# Fitting a minibinder to diphthamide biosynthesis protein 3

The site on eukaryotic diphthamide biosynthesis protein 3 mixes acidic side chains with aromatic and aliphatic ones. A binder must cover the greasy surfaces without stranding nearby charges away from water. Ours is a helical minibinder of 66 residues. All structures and binding changes here are computed, and none has been checked by experiment.

Target: MSGNYKIETNENFNYGDLEFQFSSYKNFYDEVDIQSFEYEDGYFYFPCPCGDRFEVSLEELKDGEEIATCPSCSLIVKIIYEEDDLLEFEK

Starting binder: PSLEELVRRAEFLVRLARRIGSPDFIDFVKQRIKRMFSLHAKQNPEEEHEARRLYREFFHELKALQ

Modelled complex:
Amino acid sequence: MSGNYKIETNENFNYGDLEFQFSSYKNFYDEVDIQSFEYEDGYFYFPCPCGDRFEVSLEELKDGEEIATCPSCSLIVKIIYEEDDLLEFEK
Amino acid sequence: PSLEELVRRAEFLVRLARRIGSPDFIDFVKQRIKRMFSLHAKQNPEEEHEARRLYREFFHELKALQ
Repeated sequence: MSGNYKIETNENFNYGDLEFQFSSYKNFYDEVDIQSFEYEDGYFYFPCPCGDRFEVSLEELKDGEEIATCPSCSLIVKIIYEEDDLLEFEK
Repeated sequence: PSLEELVRRAEFLVRLARRIGSPDFIDFVKQRIKRMFSLHAKQNPEEEHEARRLYREFFHELKALQ
């Protein structure tokens, strides 16, 4: 079925909703210090209200990323850290 | 959706970001693509490494537009 799908009309890829999603994409649910995240196998996790977890990888932080995203919903959090904080996780 | 379908969706989003060219829209597209591949990785652990690798490729492509 996906072979006949027009990119713009995929229900999980709602082209008509992109403008709305874009207008709100920087609305952080919270700003959370890196020490409050749980670190597992290269990834930082923090509980999401939806029942899943926000996630961001050490590699993403080293590339200058500042957000952790939830795979199951549209919420995001800002992860608060200094570059020196990352040194303890690089081992 | 399969990794192949996610790649097609990500390719569309990258083309859109390139056409629009707005830095904020490019950042939005990065966030959207990340979420798609992260969900797939969670639902398909055997493909986690490949899903995360593909996301990183699109991330760098989008970063090059900025």

Each variant is made from, and compared with, the best design so far.

## F12W/K42H

Problem: Classify the predicted effect of F12W/K42H on affinity: enhancing, neutral or detrimental?

Solution: Detrimental, so the starting design stays. Binder Phe12, in helix 1, rests against target Ile7 and Tyr15, while binder Lys42, in helix 2, forms a salt bridge with target Asp52. The variant cannot be placed reliably. Tryptophan's bulk or histidine's mostly neutral ring could be responsible.

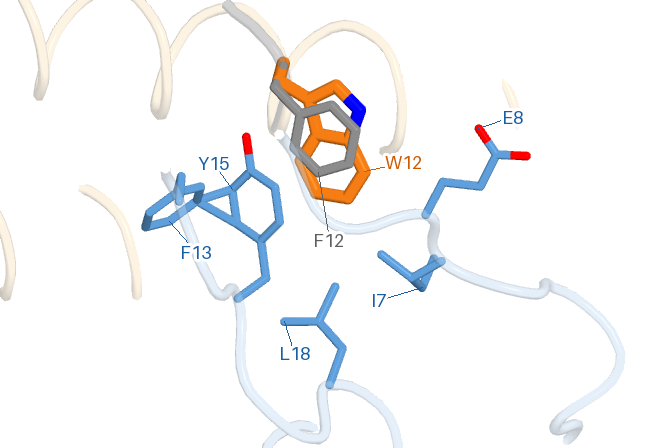
F12W near target Ile7 and Tyr15, with the old side chain gray, the new one orange and target residues blue. Dashes in these pictures mark polar contacts in a single prediction; the text goes by what most predictions agree on, which may be fewer bonds.

## D24P

Problem: Would D24P be expected to help or hurt the interaction?

Solution: Hurt. Binder Asp24, in helix 2, touches target Phe22, hydrogen-bonds to Tyr25 and pairs with Lys26. Proline has neither a charge nor a backbone NH, which may explain why no dependable complex emerges.

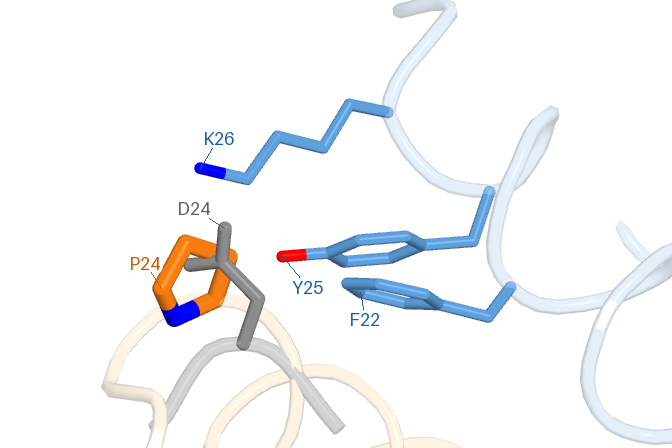
D24P beside target Phe22, Tyr25 and Lys26.

## F28M

Problem: Judge the F28M variant: does predicted binding drop?

Solution: Yes, sharply. Binder Phe28, in helix 2, nestles among target Leu18, Gln21, Phe22 and Tyr25. With methionine, the binding mode becomes uncertain. A flexible chain probably cannot fill this patch as a flat ring does.

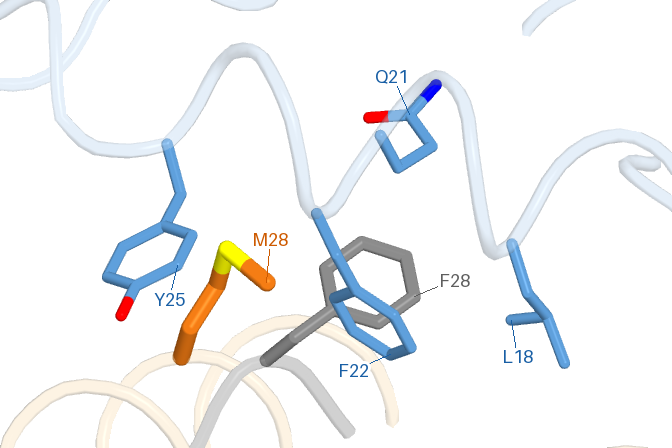
F28M among target Leu18, Gln21, Phe22 and Tyr25.

## F12T/R52Q

Problem: Is F12T/R52Q likely to make the binder stickier?

Solution: No, it is predicted to be less sticky. The binder gives up the Phe12 ring and, in helix 3, Arg52, which contacts target Tyr43 and forms a salt bridge with Glu55. No convincing placement results, and either loss could matter.

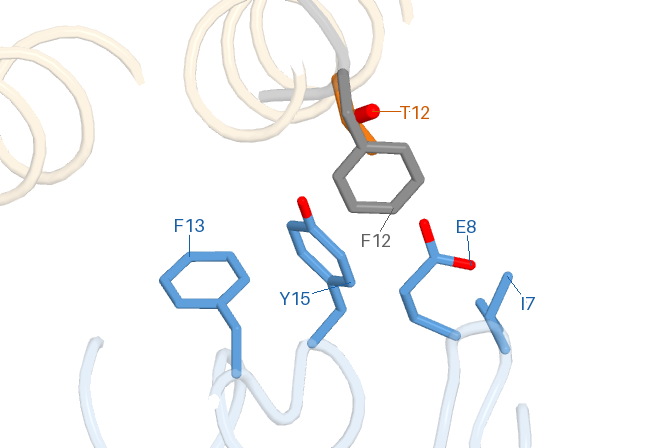
F12T near target Ile7, Phe13 and Tyr15.

## Q31F/S38L

Problem: What's the likely effect of Q31F/S38L?

Solution: A large predicted gain, making this the best design so far. In helix 2, binder Gln31 touches target Ile67 and hydrogen-bonds to the Tyr25 backbone; its replacement, Phe31, packs against target Tyr25, Ile67 and Ile76. Binder Leu38 trades serine's hydrogen bond to target Glu55 for packing against Glu55 and Pro71.

Target Tyr25 also loses its contacts with binder Asp24 and gains a backbone hydrogen bond from binder Phe28. Burying more nonpolar surface plausibly drives the gain, though neither substitution can claim it alone.

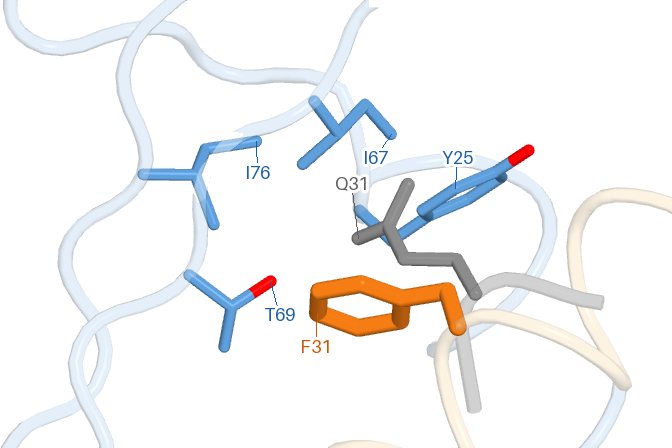
Q31F among target Tyr25, Ile67, Thr69 and Ile76.

## L38E

Problem: Classify the predicted effect of L38E: enhancing, neutral or detrimental?

Solution: Strongly detrimental, so binder Leu38 stays. The substitution puts a carboxylate where leucine lies against target Glu55 and Pro71, and the complex is no longer modelled with confidence. Repulsion from target Glu55 is a likely cause.

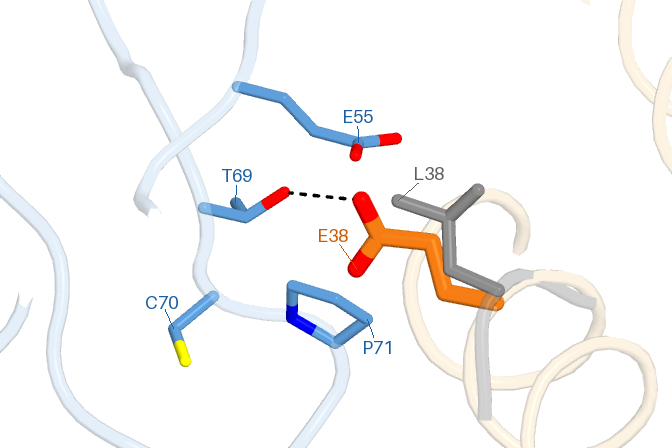
L38E near target Glu55, Thr69 and Pro71.

## L16P/Y55W

Problem: Would L16P/Y55W be expected to help or hurt?

Solution: Hurt. Binder Leu16 touches target Tyr5, whereas proline makes no lasting contact and may distort helix 1. In helix 3, binder Trp55 keeps tyrosine's packing against target Glu60 but loses its hydrogen bond. Binder Phe28 also loses its backbone bond to target Tyr25. The two substitutions' effects cannot be separated.

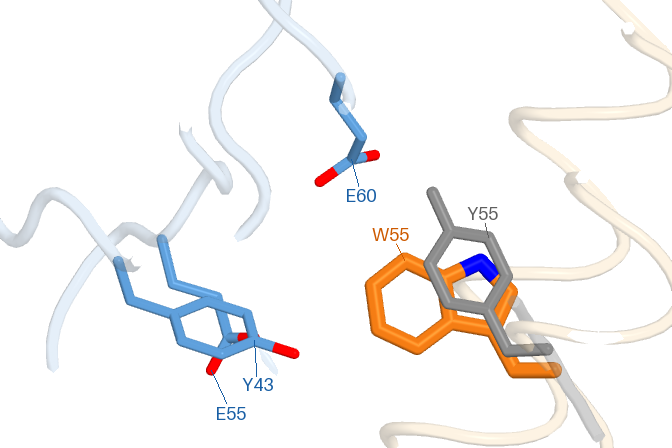
Y55W near target Tyr43, Glu55 and Glu60.

## F12V/K63E

Problem: Judge the F12V/K63E variant: does predicted binding drop?

Solution: Yes, steeply. Binder Phe12 here touches target Ile7, and binder Lys63, in helix 3, pairs with target Asp63. The variant has no trustworthy placement. Valine offers less surface and glutamate turns attraction into repulsion, so both may contribute.

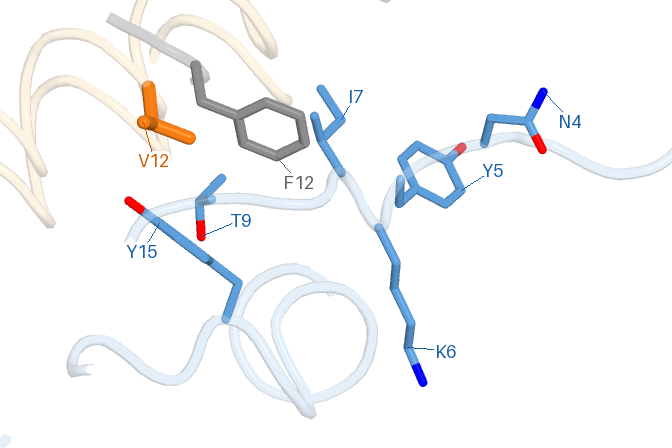
F12V near target Tyr5, Ile7 and Tyr15.

## D27S

Problem: Is D27S likely to make the binder stickier?

Solution: No, predicted binding weakens. Binder position 27, in helix 2, only grazes target Tyr25 with either side chain, and binder Lys30 even gains a salt bridge to target Glu65. The contacts do not explain the loss.

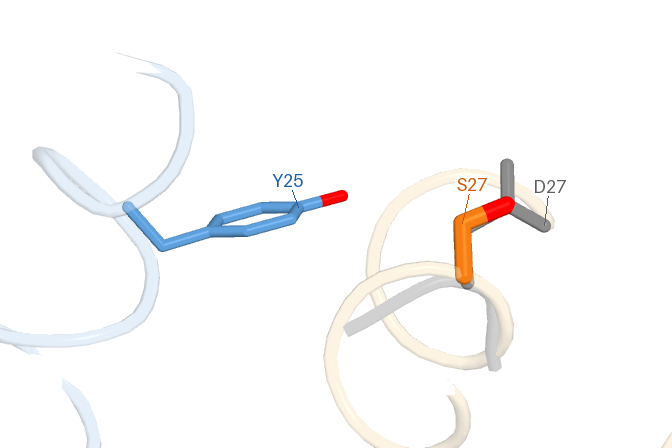
D27S beside target Tyr25.

## R52I

Problem: What's the likely effect of R52I?

Solution: A large predicted loss. Isoleucine cannot reproduce the salt bridge from binder Arg52 to target Glu55, and the binder's position becomes uncertain. This single substitution suggests that a long, positive side chain matters here, consistent with F12T/R52Q.

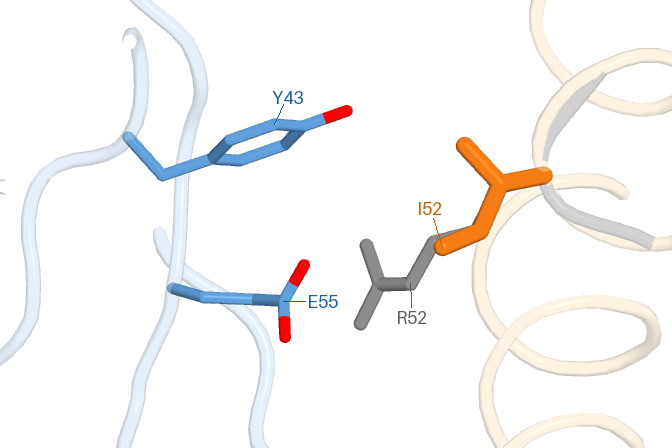
R52I near target Tyr43 and Glu55, with the variant laid onto the earlier design's pose.

## Y55W/F59Y

Problem: Classify the predicted effect of Y55W/F59Y: enhancing, neutral or detrimental?

Solution: Enhancing, and both substitutions are carried forward. Binder Trp55 gives up tyrosine's hydrogen bond to target Glu60 but packs against both Glu60 and Tyr43. One turn along helix 3, binder Tyr59 keeps phenylalanine's contact with target Glu60 and replaces packing on Asp63 with a hydrogen bond. Target Glu65 gains a salt bridge to binder Lys30, though it also sits near the like charge of binder Asp27.

The broader ring and added hydroxyl may both help. Y55W also appears in a variant that fares worse, so a pair's result is no verdict on one member.

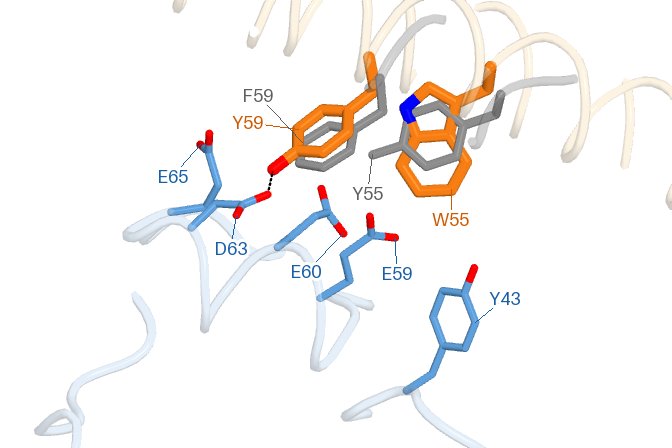
Y55W/F59Y near target Tyr43, Glu60 and Asp63.

## Y59R/H60E

Problem: Would Y59R/H60E be expected to help or hurt?

Solution: Hurt, and badly. Binder Tyr59 contacts target Glu60 and Asp63, while binder His60 hydrogen-bonds to target Glu59. Neither replacement holds a contact. The binder shifts, its Phe31 leaving target Ile76 for Glu65 and Glu66, and its Lys30 salt bridge breaks. Adding arginine near acids evidently does not guarantee pairing, at least with a new glutamate next door.

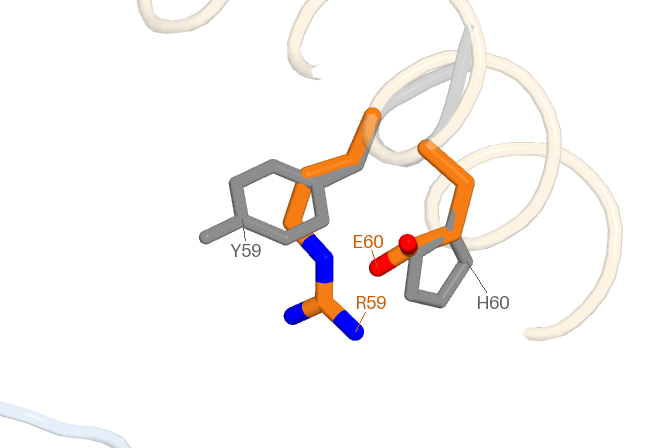
Y59R/H60E with the old binder laid onto the new pose, and no target residue close enough to draw.

## F12I/R52I

Problem: Judge the F12I/R52I variant: does predicted binding drop?

Solution: Yes, by a wide margin. Binder Ile12 loses phenylalanine's contact with target Tyr15. Binder Ile52 merely brushes target Tyr43, with no salt bridge to Glu55. R52I alone is very costly in an earlier design, so F12I need not be to blame.

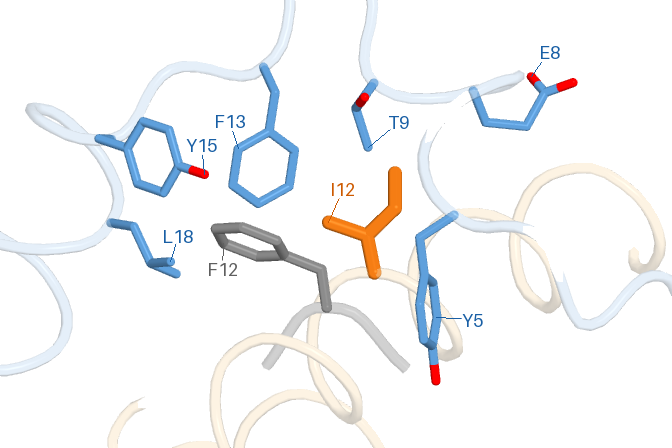
F12I near target Phe13, Tyr15 and Leu18.

## K42R

Problem: Is K42R likely to make the binder stickier?

Solution: Yes, it is predicted to be stickier, and becomes the best design so far. Binder Arg42 retains lysine's salt bridge to target Asp52 and adds packing against Pro71. Its broad guanidinium group probably supplies extra surface while keeping the charge that histidine largely lacks.

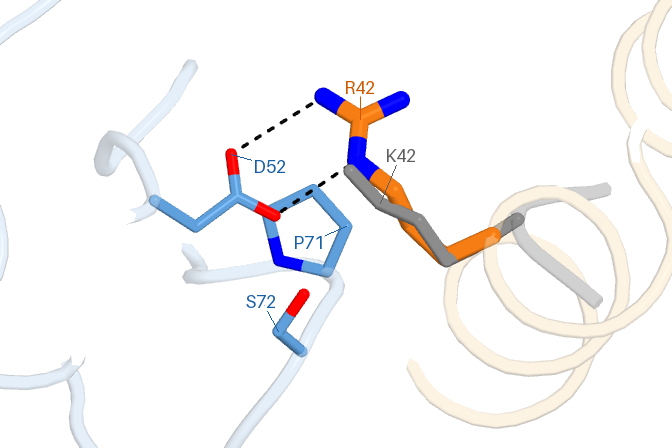
K42R near target Asp52, Pro71 and Ser72.

## F25M/L39E

Problem: What's the likely effect of F25M/L39E?

Solution: No real change is predicted, and the pair is not adopted. In helix 2, binder Met25 rests on target Phe22 as phenylalanine does. Binder Leu39 only skims target Pro71 and Ser72, and glutamate skims Pro71. Both positions seem tolerant, perhaps because they are peripheral.

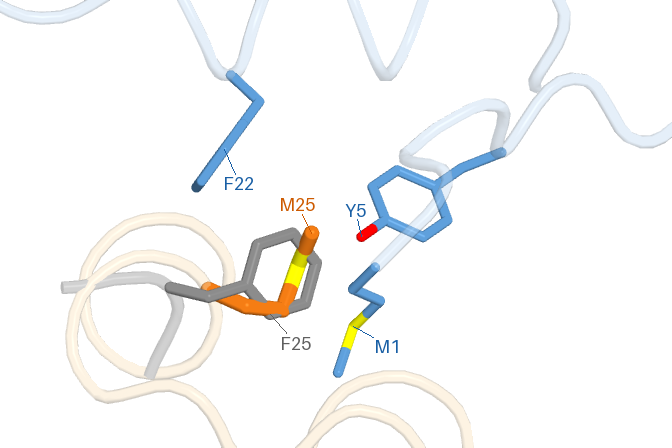
F25M near target Met1, Tyr5 and Phe22.

## F28Y/K34Q

Problem: Classify the predicted effect of F28Y/K34Q: enhancing, neutral or detrimental?

Solution: Strongly detrimental. Binder Tyr28 keeps the ring's four packing partners and hydrogen-bonds to target Gln21, but loses the backbone bond to Tyr25. In helix 2, binder Lys34 pairs with target Glu60, bonds to the Glu55 backbone and touches Thr69; glutamine engages only Thr69.

Binder Phe31, Leu38 and Trp55 each lose a packing partner, despite some new contacts elsewhere. The missing charge is a plausible cause, but the added hydroxyl cannot be excluded.

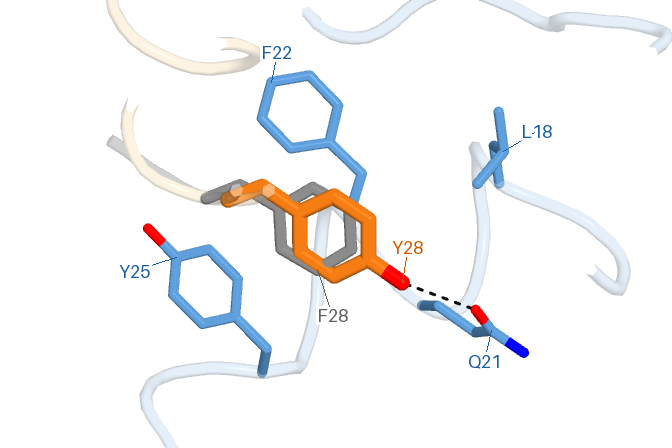
F28Y among target Leu18, Gln21, Phe22 and Tyr25.

## The design with Q31F/S38L/K42R/Y55W/F59Y

These five substitutions give the best design overall, with a confidently modelled interface and far stronger predicted binding than the start.

Final binder: PSLEELVRRAEFLVRLARRIGSPDFIDFVKFRIKRMFLLHARQNPEEEHEARRLWREFYHELKALQ

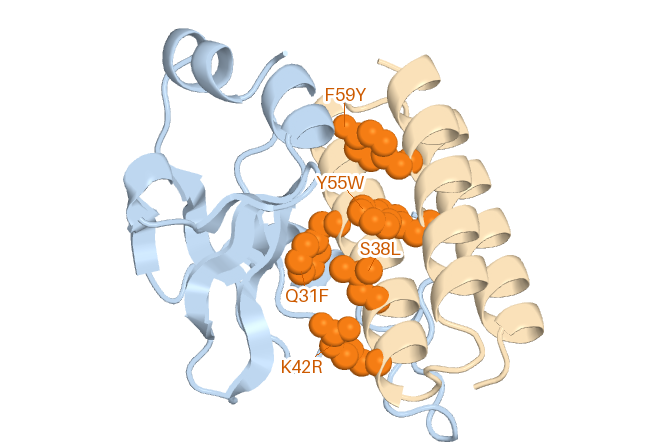
The final complex, with the target pale blue, the binder pale orange and the changed side chains as orange spheres.

## What this target wants

The predictions favor a nonpolar face on binder helix 2: Phe28 against target Leu18, Phe22 and Tyr25, Phe31 against target Ile67 and Ile76, and Leu38 against target Pro71. On helix 3, they favor Trp55 and Tyr59 together, covering target Tyr43, Glu60 and Asp63.

Around these contacts, they favor long, positive side chains. Binder Arg42 meets target Asp52, and binder Arg52 meets target Glu55. Binder Lys34 and Lys63, paired with target Glu60 and Asp63, also look worth keeping, as does binder Phe12, although none of the three is changed on its own.

The predictions discourage an acid at binder position 38, methionine at 28, isoleucine at 52, proline at 24 and, for unclear reasons, serine at 27. Binder positions 25 and 39 appear to leave more freedom.